Engineer: The target is small ribosomal subunit protein uS8 from Acidithiobacillus ferrooxidans: MSVTDPIADMLTRIRNAQQVNKAKVRMPASKLKRAIARVLVEEGYIQEVKEDVANGHPVLDLTLKYYAGAGVIAEIRRVSRPGVRVYRGAEDLPRVRDGFGIAIISTSQGIMTDRAARSAGIGGEVLCVVS

The starting minibinder is: SEKEELREKLKEESIKLVEKVEDLFKKGGKKFKKISKKDKERIEEGLKKIKENMKKIGYIEGLKELARFMIKLDVAKEDEEFKELLKEVEKAIQ

Predicted starting complex, target first:
Amino acid sequence: MSVTDPIADMLTRIRNAQQVNKAKVRMPASKLKRAIARVLVEEGYIQEVKEDVANGHPVLDLTLKYYAGAGVIAEIRRVSRPGVRVYRGAEDLPRVRDGFGIAIISTSQGIMTDRAARSAGIGGEVLCVVS
Amino acid sequence: SEKEELREKLKEESIKLVEKVEDLFKKGGKKFKKISKKDKERIEEGLKKIKENMKKIGYIEGLKELARFMIKLDVAKEDEEFKELLKEVEKAIQ
Repeated sequence: MSVTDPIADMLTRIRNAQQVNKAKVRMPASKLKRAIARVLVEEGYIQEVKEDVANGHPVLDLTLKYYAGAGVIAEIRRVSRPGVRVYRGAEDLPRVRDGFGIAIISTSQGIMTDRAARSAGIGGEVLCVVS
Repeated sequence: SEKEELREKLKEESIKLVEKVEDLFKKGGKKFKKISKKDKERIEEGLKKIKENMKKIGYIEGLKELARFMIKLDVAKEDEEFKELLKEVEKAIQ
């Protein structure tokens, strides 16, 4: 288990599962992944997230969302990476597809969407974009 | 030609469906009172952009974008008129 970028691993698992029309995708749990998944649920990109334990280790179980045979997520992409971090102030936060999508921002006050961070007047690390 | 006629019909149907969804949120003030005024404006702007973008990406792709947009609007999912419009969008994609 060599996971140099756990967030990229999470996004790849979601993307791959959706491509083959899986109902659920599982991954090792972490506080950061849990927070990202919660944003995805709140924004309507996935149906739900549940926590479980497998072999003594915490696991996230995400229920994916589909419409007319197609996954609801059109694009999900890592932005800030180890070695090439991307930080933006509140006024410089990206707008994804003119507001159709979201950017998930890690701020001093938690993980939130670009819209929420902008409203709070805070910036942070741009973790990923989803549309 | 028959193919040109079909494409024009698809264009008209696609634009009409976006406009029906726009009208639903305009008229649905009481029905959708959980949606703030700010969110309502955002939804209306999003639908406008879907309609404009259809010309660039194609009407089938635009309808798929409309469907994804509608599915993400969980606050409206229990509304019968919204459900019927979503079914119409599904049918038009096929």

Analyst: All structures and outcomes here come from computation, not from measurement.

Engineer: Do leucine in place of Ile50, tyrosine in place of Glu65 and glutamate in place of Phe69 give the binder better affinity?

Analyst: No, predicted affinity is about equal, so the starting design stays. These mutations in helices 2 and 3 leave the binder as it began, without a reliable placement on the target.

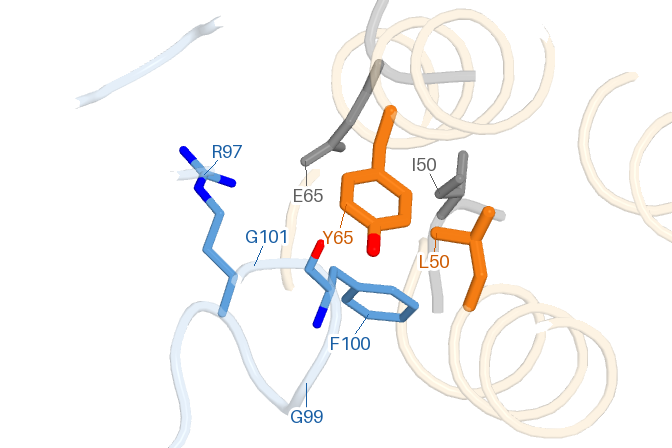
Binder mutations to Tyr65 and Leu50, old side chains gray and new orange, with target Arg97, Gly99, Phe100 and Gly101 in blue. Only one of the repeated predictions is pictured each time, with dashes for its possible hydrogen bonds; a bond that most other predictions lack is treated as absent in the text.

Engineer: Is a candidate with leucine in place of Ala67 and phenylalanine in place of both Leu86 and Glu90 an improvement?

Analyst: No, a predicted step backward. Helices 3 and 4 gain hydrophobic bulk, but neither version docks convincingly, so contacts cannot explain it.

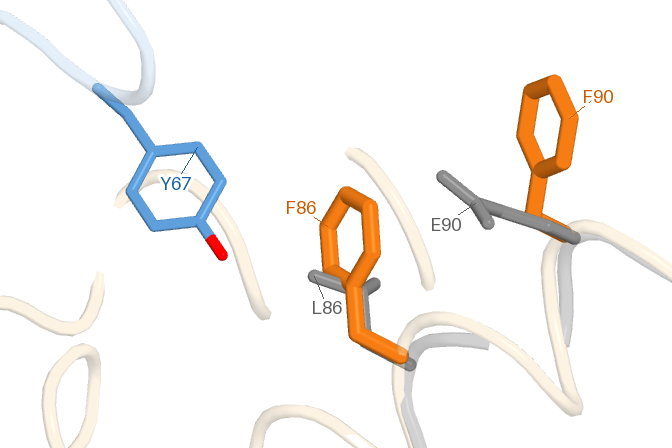
Mutations to Phe86 and Phe90 with target Tyr67, the old binder overlaid on the new pose.

Engineer: Does glutamate in place of Arg42 reduce affinity?

Analyst: Yes, in the prediction. It reverses a charge on helix 2, with the binder's placement still uncertain.

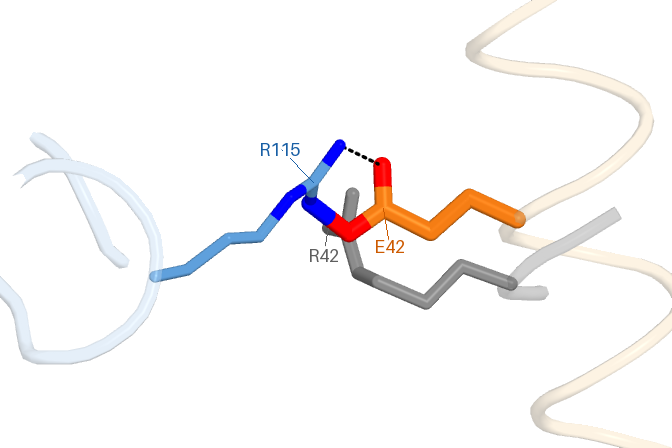
The mutation to Glu42, with target Arg115.

Engineer: Should proline in place of Ile71 keep, gain or lose binding?

Analyst: It is expected to lose binding. Proline may disrupt helix 3, though there are no dependable contacts to compare.

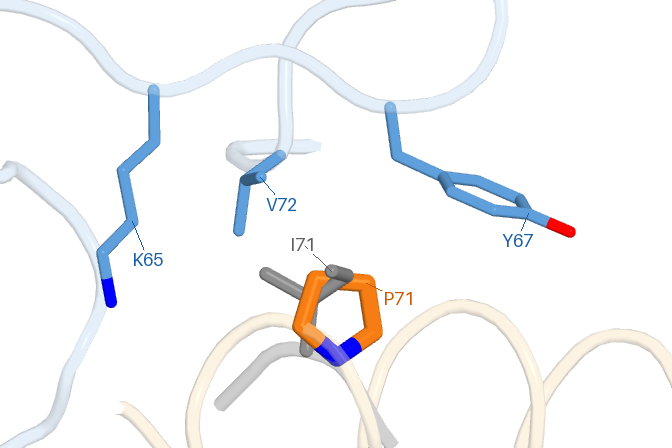
The mutation to Pro71, with target Lys65, Tyr67 and Val72.

Engineer: Is valine in place of Lys72 expected to increase affinity?

Analyst: No, a decrease is expected. A long, positive side chain on helix 3 becomes short and nonpolar, and the pose remains unresolved.

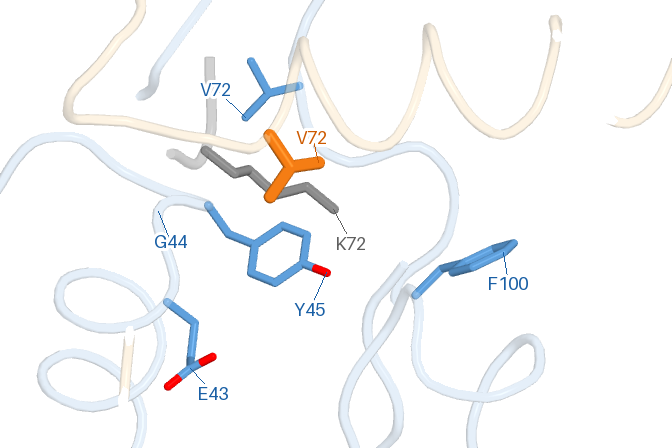
The mutation to binder Val72, with target Glu43, Tyr45 and Phe100.

Engineer: Does valine in place of Glu90 give better affinity?

Analyst: No, poorer predicted affinity. Valine generally suits helices less well, which might matter in helix 4, but no trustworthy pose offers an explanation.

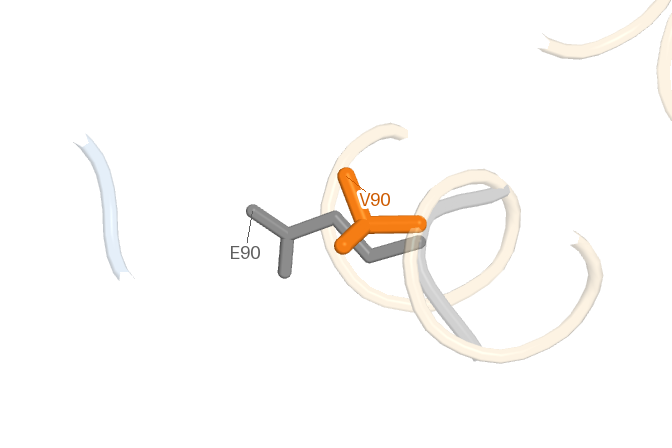
The mutation to Val90, the old binder overlaid on the new pose, with no target residue close enough to draw.

Engineer: Is valine in place of Ala67 an improvement?

Analyst: Yes, a predicted improvement, making this the best design so far. The binder now has a credible pose, with Val67 on helix 3 against target Tyr67. Nonpolar contact with that aromatic loop residue may help settle this candidate.

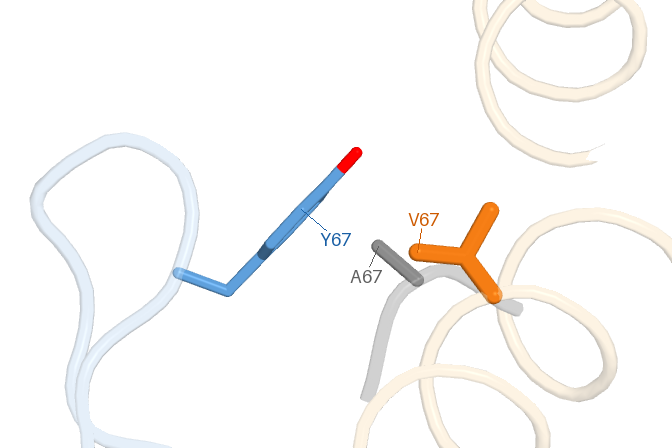
The mutation to binder Val67, with target Tyr67.

Engineer: Building on that, do tyrosine in place of Ile50, histidine in place of Lys72 and threonine in place of Lys77 reduce affinity?

Analyst: Yes, predicted affinity falls, and the pose becomes uncertain. Beforehand, binder Ile50 rests on target Phe100, and binder Lys77, in a loop, grazes target Gln47. Binder Lys72 hydrogen-bonds to the target's Tyr45 and Phe100 backbone. Histidine may lack that reach, but its effect is not isolated.

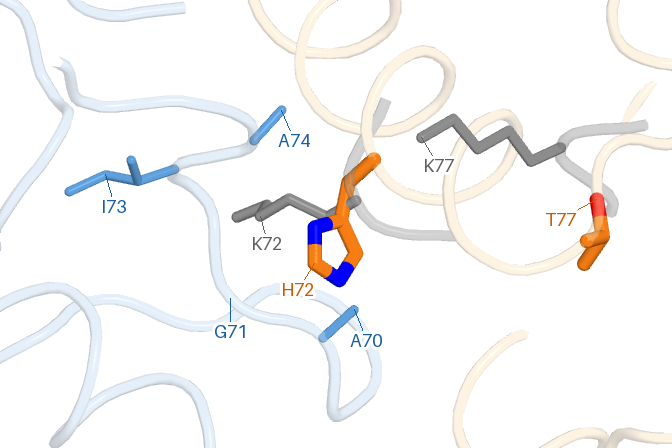
Mutations to His72 and Thr77 with target Ala70, Gly71, Ile73 and Ala74, the old binder overlaid on the new pose.

Engineer: Does leucine in place of Glu90 keep, gain or lose binding?

Analyst: It is predicted to lose binding. Binder Glu90 lies against target Tyr67 and hydrogen-bonds to it. Leucine's side chain cannot make that bond, which may be why the docking becomes unreliable.

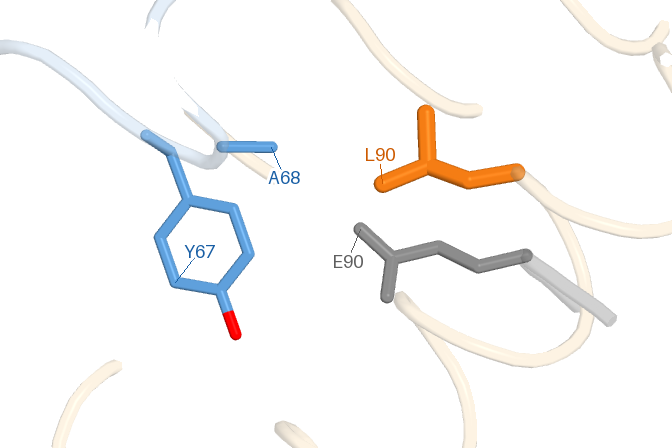
The mutation to Leu90, with target Tyr67 and Ala68.

Engineer: Should lysine in place of Ile71, valine in place of Lys72 and glutamine in place of Glu90 increase affinity?

Analyst: No, a decrease is expected. Binder Ile71 normally nestles against target Tyr67 and Val72. This candidate puts a charge there while altering the hydrogen-bonding residues at binder positions 72 and 90. Any of these could account for the loss of a clear pose.

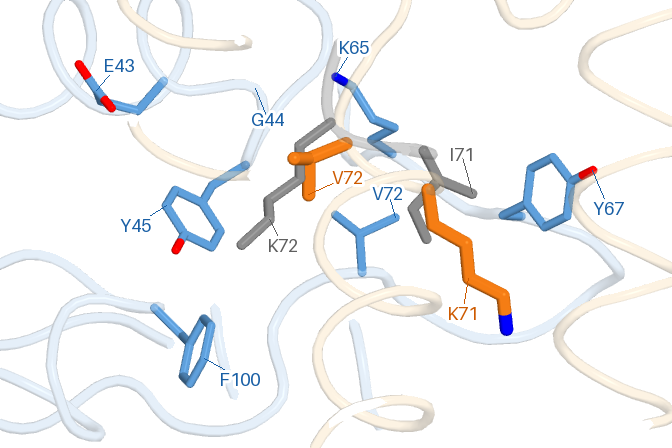
Mutations to binder Val72 and Lys71, with target Tyr45, Tyr67, Val72 and Phe100.

Engineer: Do alanine in place of Val67, tyrosine in place of Phe69 and arginine in place of Lys72 give better affinity?

Analyst: Yes, better predicted affinity, and all three carry forward. Binder Arg72 keeps lysine's hydrogen bonds and its packing against target Gly44, Tyr45 and Val72. It adds a salt bridge to target Glu43 and a hydrogen bond to that residue's backbone. Arginine's broad, charged tip can serve several partners, which plausibly helps, though the mutations share the credit.

The restored binder Ala67 still meets target Tyr67, while Tyr69 makes no consistent contact. Elsewhere, binder Lys49 gains packing against target Asp98, and binder Ile71 gains a backbone hydrogen bond to target Lys65.

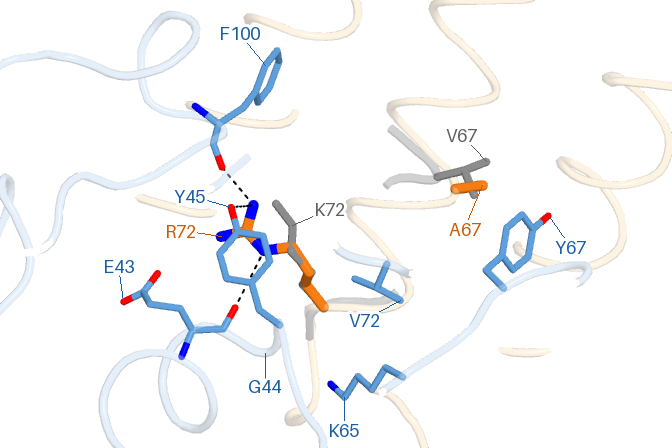
Mutations to Arg72 and Ala67, with target Glu43, Tyr45, Tyr67 and Phe100.

Engineer: Is leucine in place of Glu44 an improvement on that?

Analyst: No, it is predicted to be roughly equal and is not kept. Neither side chain at this helix 2 position steadily engages the target. Binder Glu65 gains packing with target Arg97, and target Tyr67 trades packing with binder Ile71 for Ile93, without evident benefit.

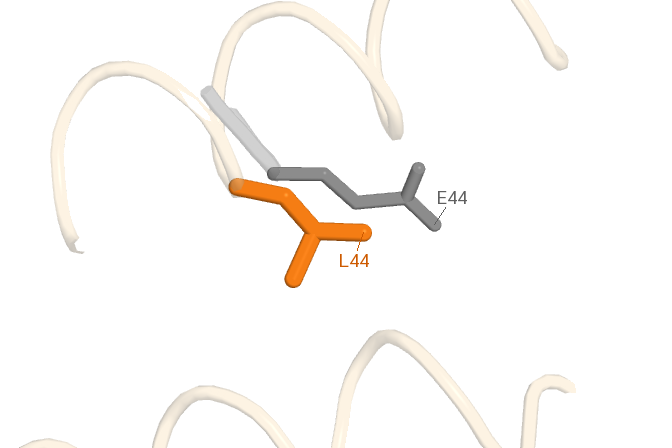
The mutation to Leu44, with no target residue close enough to draw.

Engineer: Do isoleucine in place of Glu65 and leucine in place of both Ala67 and Glu90 reduce affinity?

Analyst: Yes, modelled affinity drops, and the pose shifts. Binder position 65 exchanges its salt bridge with target Arg97 for packing against Arg97 and Phe100. Neither leucine retains contact with target Tyr67, and Leu90 only brushes target Ala70. Binder Ile50 also leaves target Phe100. New links, including a salt bridge from binder Glu61 to target Arg97, apparently do not compensate.

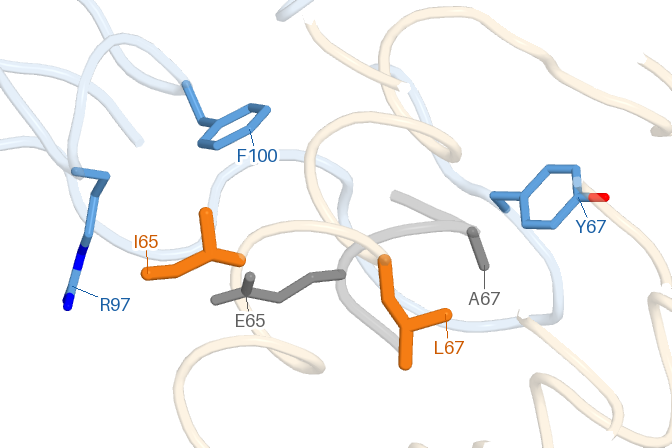
Mutations to Ile65 and Leu67, with target Tyr67, Arg97 and Phe100.

Engineer: With glutamate in place of Arg42, valine in place of Arg72 and tyrosine in place of Leu86, is binding kept, gained or lost?

Analyst: A large loss is predicted, with no dependable pose. Binder Arg42 starts beside the like-charged target Arg115, so glutamate might seem attractive, and binder Leu86 only skims target Tyr67. Valine, however, cannot reproduce Arg72's polar network, a plausible but unseparated cause.

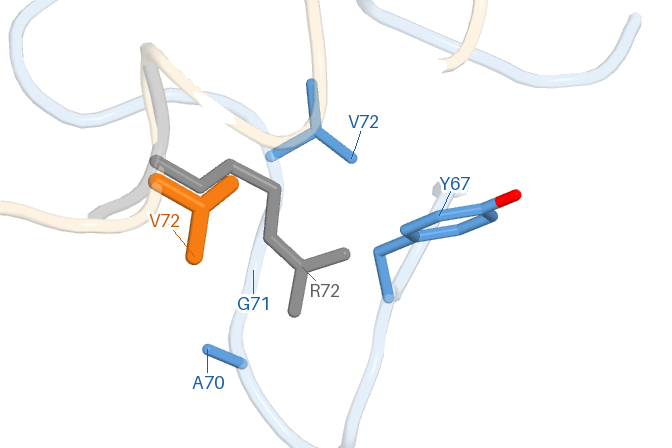
The mutation to binder Val72 with target Tyr67, Ala70, Gly71 and Val72, the old binder overlaid on the new pose.

Engineer: Is tyrosine in place of Arg42 expected to increase affinity?

Analyst: No, a slight decrease is expected. Tyrosine keeps the packing against target Arg115 and replaces the like-charge pairing with a hydrogen bond. Binder Arg68 now approaches the positive target Arg97, but also gains packing with target Val72, so the contacts give no clear explanation.

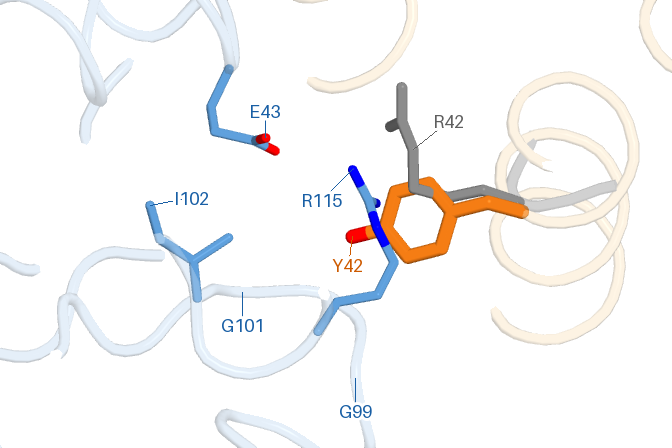
The mutation to Tyr42, with target Glu43, Gly99 and Arg115.

Engineer: Do lysine in place of Glu2, arginine in place of Lys40 and isoleucine in place of Lys49 give better affinity?

Analyst: Yes, computed affinity is better, and this becomes the best design so far. On helix 2, Ile49 settles against target Gly99, giving up lysine's contacts with target Asp98 and Phe100. A nonpolar side chain may fit well over glycine's exposed backbone. The like-charge encounter between binder Arg42 and target Arg115 also disappears. Binder positions 2 and 40 have no lasting target contact, but their contribution cannot be excluded.

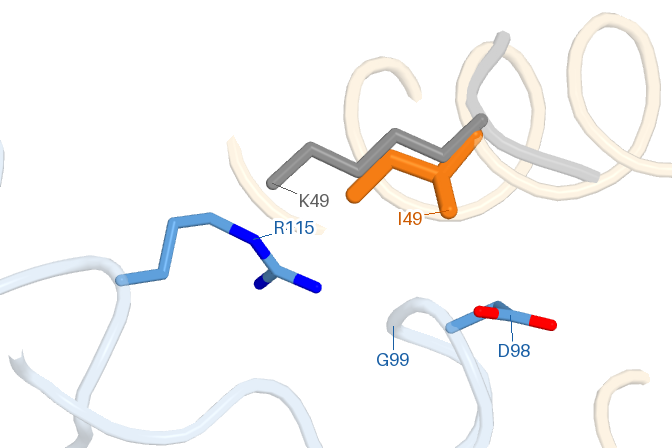
The mutation to Ile49 with target Asp98, Gly99 and Arg115, the old binder overlaid on the new pose.

Engineer: Are lysine in place of Arg42, aspartate in place of Glu65 and valine in place of Arg72 an improvement?

Analyst: No, a large predicted step backward, leaving the placement uncertain. Binder Arg42 has only glancing contacts to lose, but Glu65 and Arg72 form salt bridges with target Arg97 and Glu43, respectively. Aspartate shortens one partner and valine removes the other's charge. Both large losses include valine replacing Arg72, which suggests that it is the main cause.

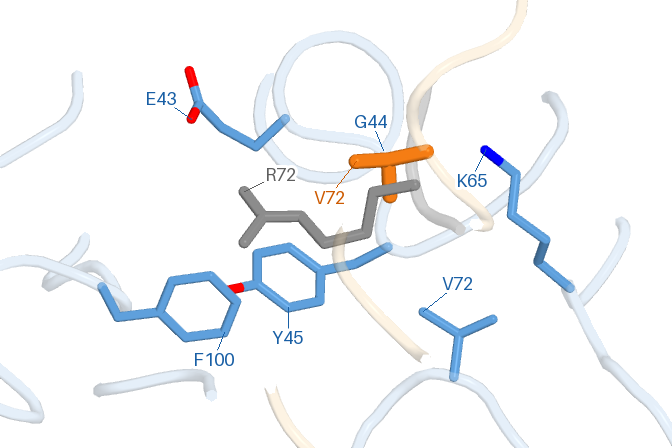
The mutation to binder Val72, with target Glu43, Gly44, Tyr45 and Phe100.

Engineer: Does arginine in place of Asn53 reduce affinity?

Analyst: No, it raises predicted affinity and is kept. Asn53 on helix 2 has no stable target contact, whereas arginine lies along target Arg97 and Asp98, hydrogen-bonding to the former's backbone and forming a salt bridge with the latter. Its length and charge appear to suit this loop. Binder Lys56 also gains a salt bridge to Asp98.

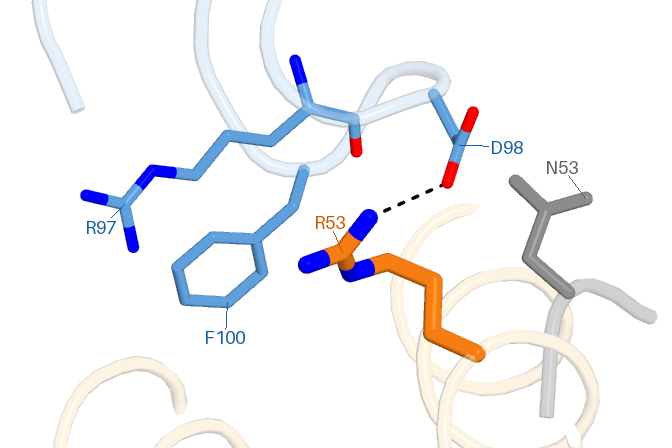
The mutation to Arg53, with target Arg97, Asp98 and Phe100.

Engineer: Which design is best overall?

Analyst: The candidate carrying Lys2, Arg40, Ile49, Arg53, Tyr69 and Arg72: SKKEELREKLKEESIKLVEKVEDLFKKGGKKFKKISKKDRERIEEGLKIIKERMKKIGYIEGLKELARYMIRLDVAKEDEEFKELLKEVEKAIQ

It is predicted to be far better than the start, with moderate confidence in its interface.

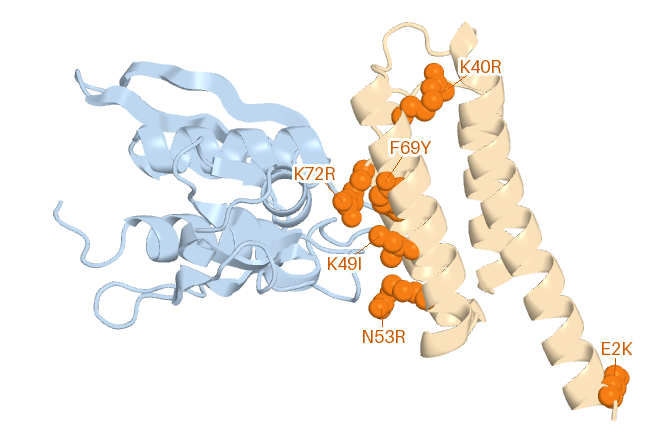
The final complex, target pale blue and binder pale orange, with side chains that differ from the start as orange spheres.

Engineer: What does this target want from a binder?

Analyst: The predictions favor long, positive side chains at two sites: binder Arg72 by target Glu43 and Tyr45, and binder Arg53 and Lys56 by target Asp98. They also favor covering two aromatic residues. Target Phe100 meets binder Ile49, Ile50, Glu65 and Tyr69, while target Tyr67 meets binder Ala67, Ile71, Leu86 and the hydrogen-bonding Glu90. In addition, binder Arg68 bonds to the backbone of target Gly71 and Val72, and binder Asp74 pairs with target Lys65, though no candidate varies either.

On the binder, the predictions argue against valine at 72, nonpolar replacements for Glu90, proline at 71 and glutamate at 42. Leucine at 67 and lysine at 71 also look unfavorable, but they appear only alongside other mutations.